# Side-chain swaps in a nanobody directed at a predicted peroxiredoxin

A proline, flanked by a histidine and an asparagine, marked the short loop between a helix and a strand on the target, a predicted peroxiredoxin from Hyphomicrobiales. The binder was a nanobody (VHH) of 118 residues. All structures were computed, and every change in binding reflected how a structure prediction model rated the variant's interface, with nothing measured.

The target sequence was: MHFAISATYGPTDPTRAMLPFIFATSAVQSGDSVTLMLFADAVFTAIEGVGAKLVPVGPPNRYEEIAAHPNVTLMVCKPCVEARGLAASALDKRVKLAGMNEFHAAAKQPDSRVVNF

The starting nanobody sequence was: QVQLVESGGGLVQAGGSLRLSCAASGSVSDIIAMGWYRQAPGKERELVAAIFISDDRTYYADSVKGRFTISRDNAKNTVYLQMNSLKPEDTAVYYCAAKLEDPLPAYWGQGTQVTVSS

Predicted complex (target, then binder):
Amino acid sequence: MHFAISATYGPTDPTRAMLPFIFATSAVQSGDSVTLMLFADAVFTAIEGVGAKLVPVGPPNRYEEIAAHPNVTLMVCKPCVEARGLAASALDKRVKLAGMNEFHAAAKQPDSRVVNF
Amino acid sequence: QVQLVESGGGLVQAGGSLRLSCAASGSVSDIIAMGWYRQAPGKERELVAAIFISDDRTYYADSVKGRFTISRDNAKNTVYLQMNSLKPEDTAVYYCAAKLEDPLPAYWGQGTQVTVSS
Repeated sequence: MHFAISATYGPTDPTRAMLPFIFATSAVQSGDSVTLMLFADAVFTAIEGVGAKLVPVGPPNRYEEIAAHPNVTLMVCKPCVEARGLAASALDKRVKLAGMNEFHAAAKQPDSRVVNF
Repeated sequence: QVQLVESGGGLVQAGGSLRLSCAASGSVSDIIAMGWYRQAPGKERELVAAIFISDDRTYYADSVKGRFTISRDNAKNTVYLQMNSLKPEDTAVYYCAAKLEDPLPAYWGQGTQVTVSS
């Protein structure tokens, strides 16, 4: 099964920022694949060095495991990055700059489920 | 298509060392990351270590940090896992995996058994 996960919370709410990564961890441990798209302020989590240093209240930090996972495509919304003045070179090199078309394609796959955070 | 062949597994006493190898063949230029995963009986497959081809950035699970080292040989399209200070808890089937730019499919090897006796 494939999960298309959207995330909108960034580092100013580190618990909510981490929840999509917790869901992705459960999915890949069950043998599922994941497209995780970071929209809006969630793009800040993808700045090099930021996601791994989040300190959520309760759940563990799963950023590095998910960014490294072969069944995960970690996407960052390119228009969201540009609107926030972030240079692409400032982002984690493992992310894919993408847009709503790429997220829609992932959500549309057979046997796909959408989860929004 | 990518084929992955693991080797180097076996039986070793606690405190010992093993070196796993994973040779990639086929469309190897499409590989962006390689990693080692393990599955103990009755447990889910977990990511142990990974390496990204573009910059050699590595990841290690907390349970293996300081004991395991992932490395690669570009000329041979081979990834290695040096496992030191082995513990009985490291007993598992170890799988090599390759991630391509296209999110589907990830490619997996057949697995190699590592058994650590106490």

Residues were numbered sequentially along each chain, without an antibody numbering scheme. In the starting model, the binder's CDR2 loop placed R57 against target R94, bringing two positive charges together, and Y59 against target E65 and A68. In CDR3, K99 rested on the target's loop proline, P70, and L104 on target S33.

Each design was made from the best one so far, termed the parent sequence. Its swaps were carried forward only if it outperformed that parent.

## 1. A33K and M34V

Versus the parent sequence, the design with A33K and M34V was predicted to bind worse. Neither CDR1 residue had made steady contact with the target, and the variant could not be placed reliably, so the contacts offered no explanation.

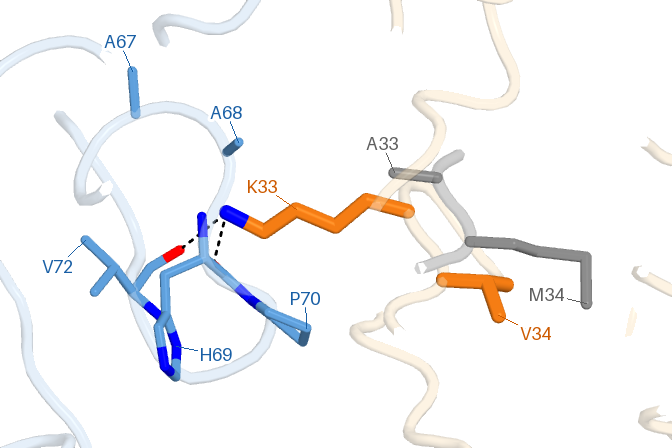
A33K and M34V are shown with target A67, A68, H69, P70 and V72, with old side chains gray, new ones orange and target residues blue. Dashes in these pictures mark polar contacts in a single prediction; some don't hold up in repeat predictions, and the text doesn't count them.

## 2. D102E and P105G

D102E and P105G pushed predicted binding downward. The first swap lengthened an acidic side chain in CDR3, and the second exchanged rigid proline for flexible glycine. Neither original residue had engaged the target consistently, and the model found no convincing pose, leaving the cause open.

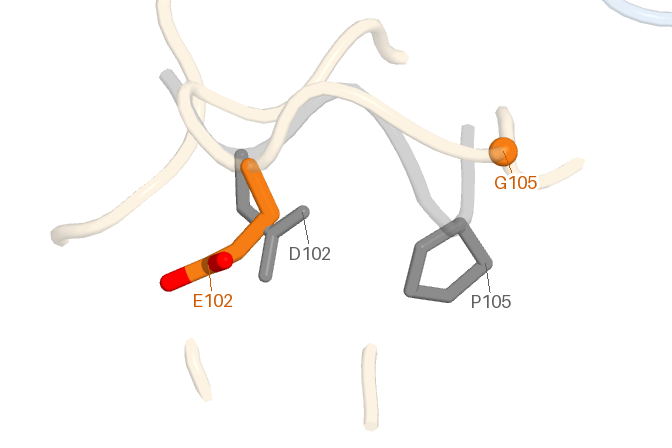
P105G and D102E are shown with no target residue close enough to draw.

## 3. R57P, Y59K and L104V

In the model, R57P, Y59K and L104V rendered the binder less sticky toward the target. These swaps replaced the side chains lying on target R94, on E65 and A68, and on S33, respectively. Disturbing so much of a small interface plausibly explained why no dependable pose remained.

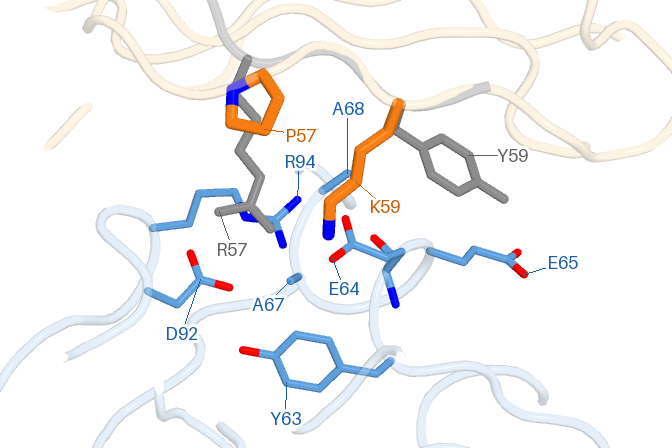
Y59K and R57P are laid onto the earlier design's pose, near target E64, E65, A68 and R94.

## 4. F52A, R57T and A106V

With F52A, R57T and A106V, predicted binding weakened. In the binder, F52 had only grazed target A68, and A106 had lacked a steady partner. Threonine at 57 removed the positive charge beside target R94 but also the long side chain packed against it, which may have mattered more. The variant's placement was uncertain.

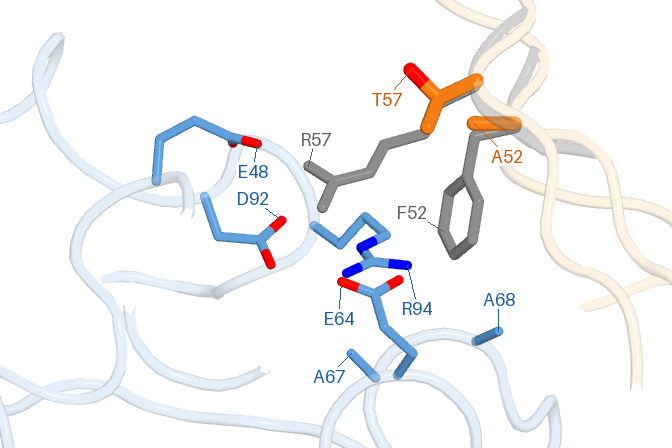
R57T and F52A are superimposed on the earlier design's pose, near target E48, E64, A68 and R94.

## 5. F52I, Y59R and A97L

Compared with the parent sequence, the design carrying F52I, Y59R and A97L was expected to bind worse. Binder F52 and A97 had offered little or no contact. Arginine at 59 might have paired with target E65, but no credible pose emerged, perhaps because the flat tyrosine ring had covered E65 and A68 better.

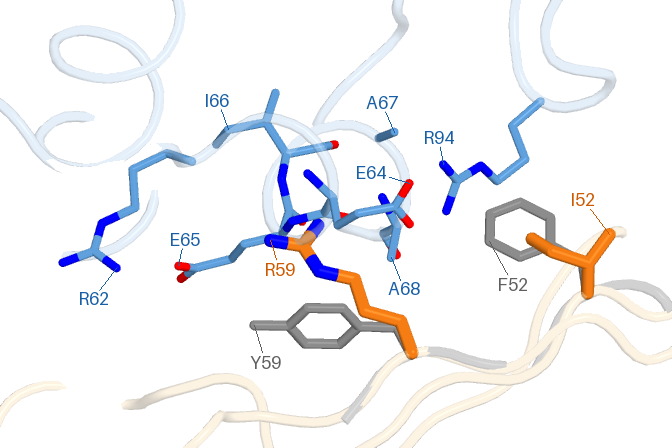
Y59R and F52I are laid onto the earlier design's pose, near target E64, E65, A68 and R94.

## 6. D55Q and Y59N

D55Q and Y59N drove computed binding downward. Glutamine neutralized an acid that had brushed target K93, while asparagine offered far less surface than tyrosine to target E65 and A68. Either change could have accounted for the poorly defined complex.

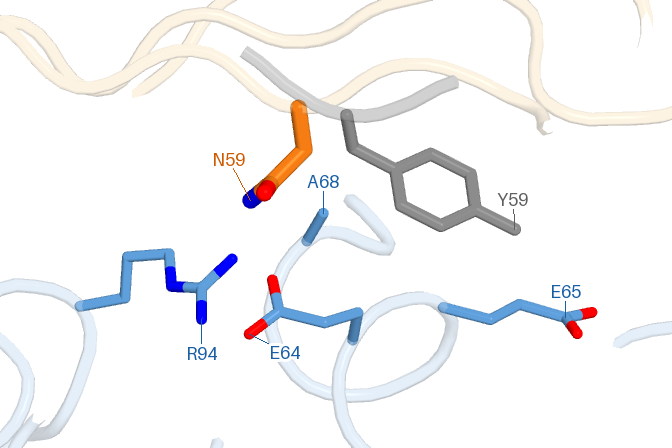
Y59N is shown with target E64, E65, A68 and R94.

## 7. A50V, F52V and D55T

As modelled, A50V, F52V and D55T left the binder less adherent to the target. All three placed beta-branched side chains in CDR2. Binder A50 had made no lasting contact, and F52 and D55 had only skimmed target A68 and K93. These marginal contacts did little to explain why the pose became unreliable.

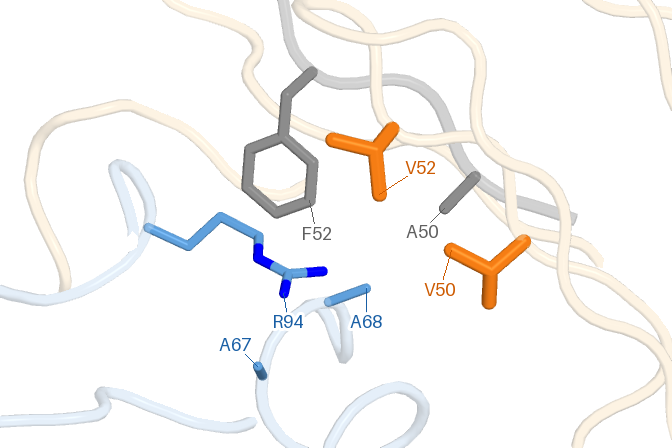
F52V and A50V are shown with target A67, A68 and R94.

## 8. F52M and R57K

With F52M and R57K, modelled binding declined. Methionine replaced the ring near target A68, and lysine kept the positive charge beside target R94 without arginine's flat guanidinium group. The variant found no secure position, which hinted that charge alone was insufficient at 57, although F52M could also have been responsible.

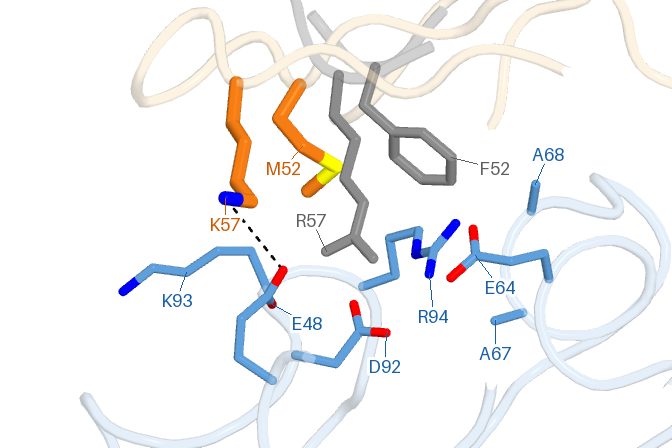
R57K and F52M are shown with target E48, E64, A68, D92 and R94.

## 9. Y59K, K99L and P103V

Relative to the parent sequence, the design with Y59K, K99L and P103V was predicted to bind less well. It lost the ring on target E65 and A68, along with the lysine resting on target P70 and a proline that had lightly touched it. Although leucine and valine could in principle pack on proline, no trustworthy pose resulted.

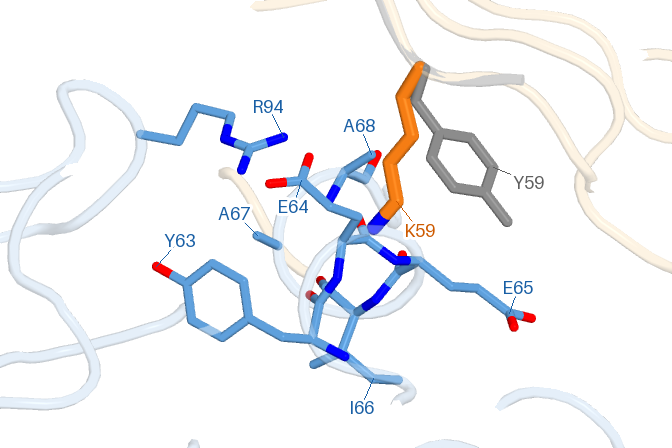
Y59K is overlaid on the earlier design's pose, near target E64, E65, A68 and R94.

## 10. A50G and R57D

A50G and R57D lowered predicted binding. Binder A50 had lacked steady contacts, whereas R57 had packed on target R94. Reversing the charge at 57 might have attracted R94, but the complex was left unresolved. One possible reason was that target E48, E64 and D92 made the neighborhood unfriendly to another acid.

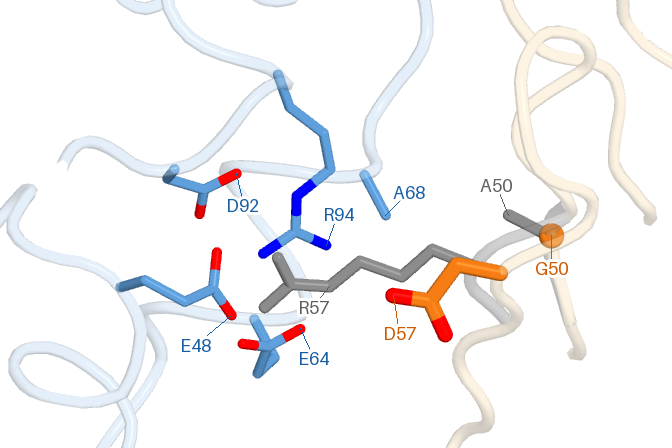
R57D and A50G are laid onto the earlier design's pose, near target E48, E64, D92 and R94.

## 11. A33K, D102E and P105G

In the model, A33K, D102E and P105G rendered the binder far stickier toward the target, and this design became the parent sequence. Where alanine had made no steady contact, binder K33 packed on target H69 and P70 and hydrogen-bonded to the backbone of A67, H69 and V72. A lysine's amino group suits such a site, since backbone carbonyls at the end of a helix often lack partners.

The new CDR3 residues made only glancing contacts, E102 with target K96 and G105 with target S33 and N71. Elsewhere, binder Y37 gained a hydrogen bond to target H69, K99 gained one to T73, and A50 settled onto A68.

The two CDR3 swaps alone had lowered predicted binding in design 2, so K33 was decisive in this background. Yet A33K had also fared worse alongside M34V in design 1. Either the lysine needed the altered CDR3, or M34V had masked its benefit.

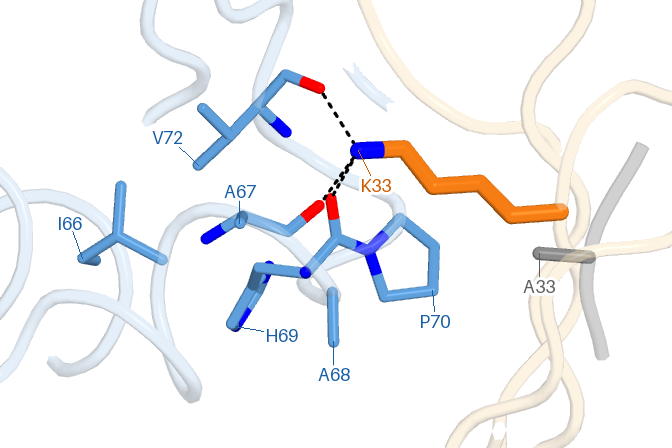
A33K is shown with target A67, A68, H69, P70 and V72.

## 12. D55S, Y59L and L104A

With D55S, Y59L and L104A, predicted binding weakened sharply. In the new parent, binder Y59 had covered target E64, E65 and A68, and L104 had lain against target H2, A106 and Q109, while D55 merely grazed K93. Shrinking both packing residues probably cost the binder its well-defined pose, though their separate effects were unknown.

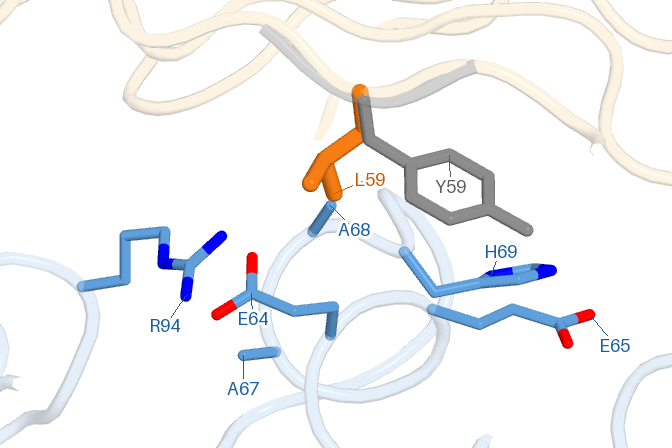
Y59L is superimposed on the earlier design's pose, near target E64, E65 and A68.

## 13. F52Y and R57W

Versus the parent sequence, the design with F52Y and R57W was predicted to bind far worse, with no reliable placement. Binder F52 had packed on target K93 and R94. R57, though still beside R94, had formed salt bridges with target E48, E64 and D92. Neutral, bulky tryptophan could not reproduce those bridges, making it the likelier culprit than tyrosine's added hydroxyl.

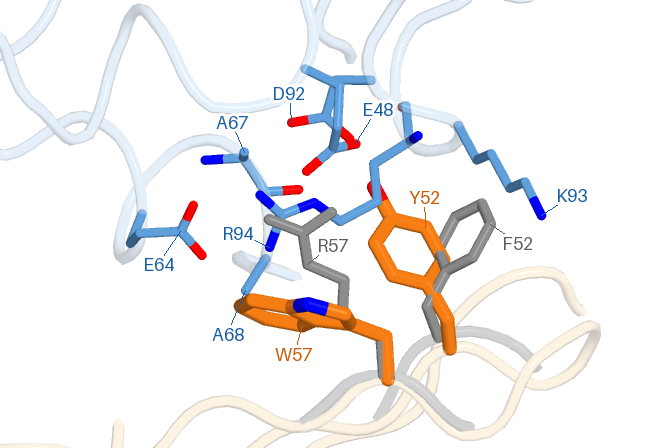
R57W and F52Y are laid onto the earlier design's pose, near target E48, E64, D92, K93 and R94.

## 14. D30E and S54A

D30E and S54A pushed predicted binding upward, and both were carried into the next parent sequence. One lengthened an acid in CDR1 and the other removed a hydroxyl from CDR2. Neither position touched the target consistently before or after, so the contacts did not explain the gain. An indirect effect on loop shape was possible.

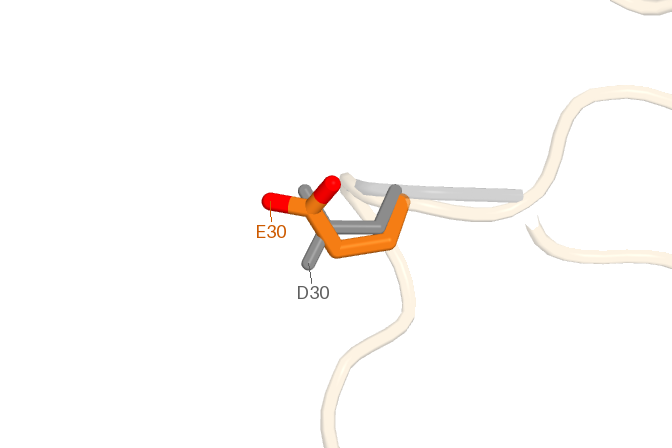
D30E is shown with no target residue near enough to draw.

## 15. F52A, D56G and P103A

As computed, F52A, D56G and P103A left the binder about as sticky toward the target as before, and the parent was retained. Binder A52 still packed on target R94 but no longer on K93. Position 56 stayed clear of the target, and A103 newly brushed target T73.

Elsewhere, binder K33 lost its packing on target P70, binder A106 gained packing there, and E102 formed a salt bridge with target K96. The ring at 52 thus appeared dispensable here, possibly because gains offset losses.

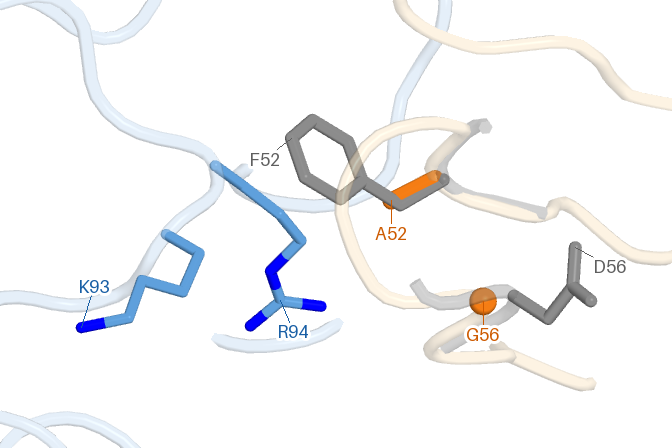
F52A and D56G are shown with target K93 and R94.

## 16. G35F, L104S and G105T

With G35F, L104S and G105T, modelled binding fell steeply and the binder adopted a different pose. Binder F35 packed on target P70, which glycine had scarcely reached. However, S104 kept only a faint contact with target Q109 where leucine had packed on H2, A106 and Q109, and T105 lost glycine's light touch on S33 and N71. The added bulk may have displaced the binder while serine gave up a hydrophobic foothold.

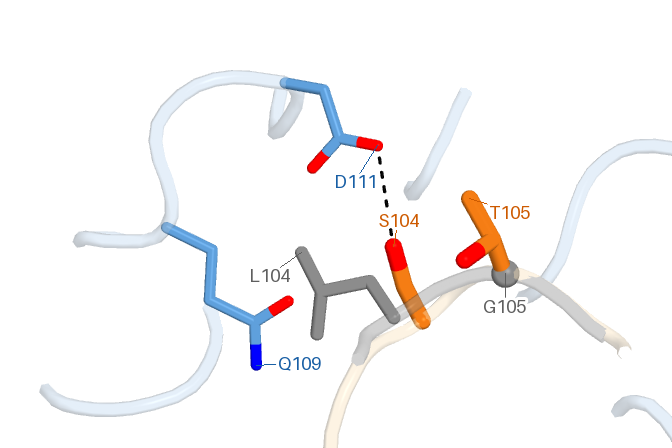
L104S and G105T are shown near target Q109 and D111, with the old binder laid onto the new pose.

## 17. F52M, R57A and Y59I

Against the parent sequence, the design with F52M, R57A and Y59I was expected to bind far worse, and its position was indeterminate. Alanine could not bridge to target E48, E64 and D92, and isoleucine lacked the ring that had covered E64, E65 and A68. These losses seemed more important than altered packing on target K93 and R94, since position 52 had tolerated alanine in design 15.

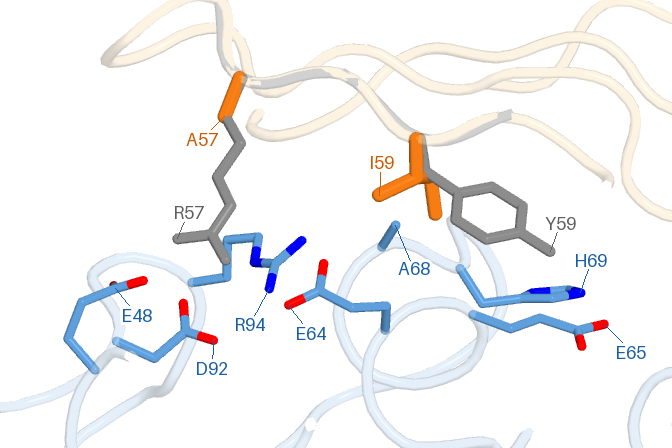
R57A and Y59I are overlaid on the earlier design's pose, near target E48, E64, E65, A68 and D92.

## 18. K99Q and E101F

K99Q and E101F sent predicted binding sharply downward. Binder K99 had packed on target P70 and hydrogen-bonded to T73, while E101 had formed a salt bridge with target K96. Glutamine was shorter and uncharged, and phenylalanine could not form the bridge. Either loss might have explained the absence of a believable pose.

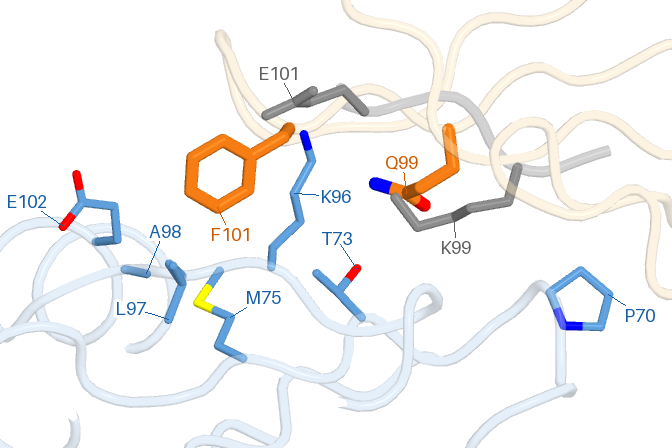
E101F and K99Q are shown with target P70, T73 and K96.

## 19. G35P, D55S and L104I

In the model, G35P, D55S and L104I rendered the binder much less sticky toward the target, without a settled pose. Binder G35 and D55 had made only slight contact with target P70 and K93. Proline at 35 may have distorted the binder's backbone, and isoleucine may have fitted target H2, A106 and Q109 less well than leucine, but the effects could not be separated.

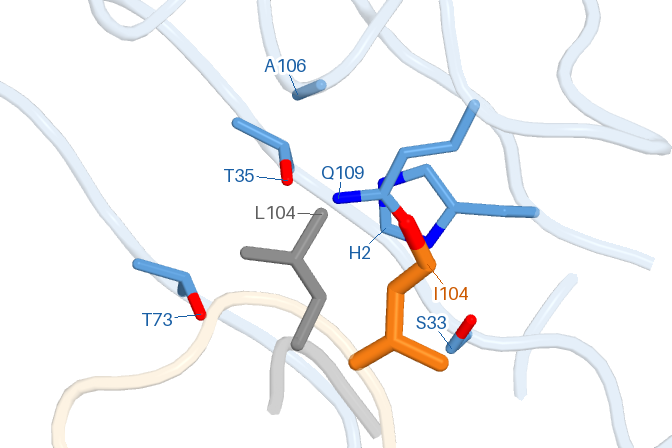
L104I is shown with target H2, A106 and Q109.

## The final design and what the target favored

Design 14 was the best overall, differing from the start by D30E, A33K, S54A, D102E and P105G. It was predicted to bind far better than the starting nanobody, and its interface was modelled with confidence.

Its sequence was: QVQLVESGGGLVQAGGSLRLSCAASGSVSEIIKMGWYRQAPGKERELVAAIFIADDRTYYADSVKGRFTISRDNAKNTVYLQMNSLKPEDTAVYYCAAKLEEPLGAYWGQGTQVTVSS

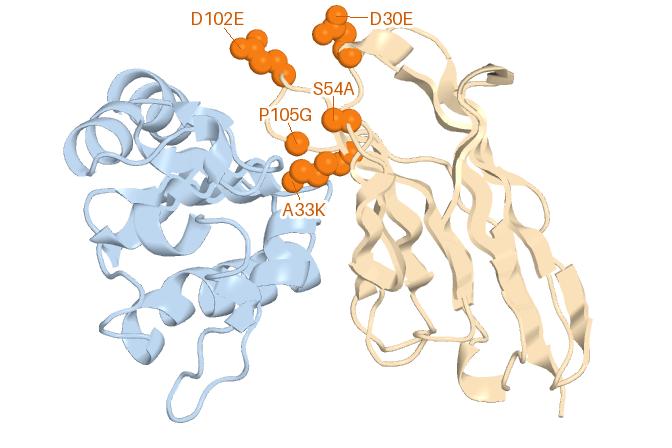
The final complex is shown with the target pale blue, the binder pale orange and side chains that differ from the start as orange spheres.

The predictions favored a binder that enclosed the target loop around H69 and P70. The clearest preference was for lysine at binder position 33, donating hydrogen bonds to the backbone of target A67, H69 and V72, in the company of E102 and G105. Framework residues Y37 and L47 packed on target H69 and P70, with Y37 also hydrogen-bonding to H69. Binder K99 reached target P70 and T73, A50 rested on target A68, and binder A106 met target N71.

Around that center, the favored side chains were arginine at 57 for the target acids E48, E64 and D92, tyrosine at 59 for the helix face at E64, E65 and A68, glutamate at 101 for target K96, and leucine at 104 for target H2, A106 and Q109. Binder position 52 appeared more forgiving.

The predictions argued against replacing binder R57, even though it lay beside a like charge, and against changing Y59, K99, E101 or L104 or putting phenylalanine or proline at 35. Because those swaps always came with others, each preference remained an inference about computed binding.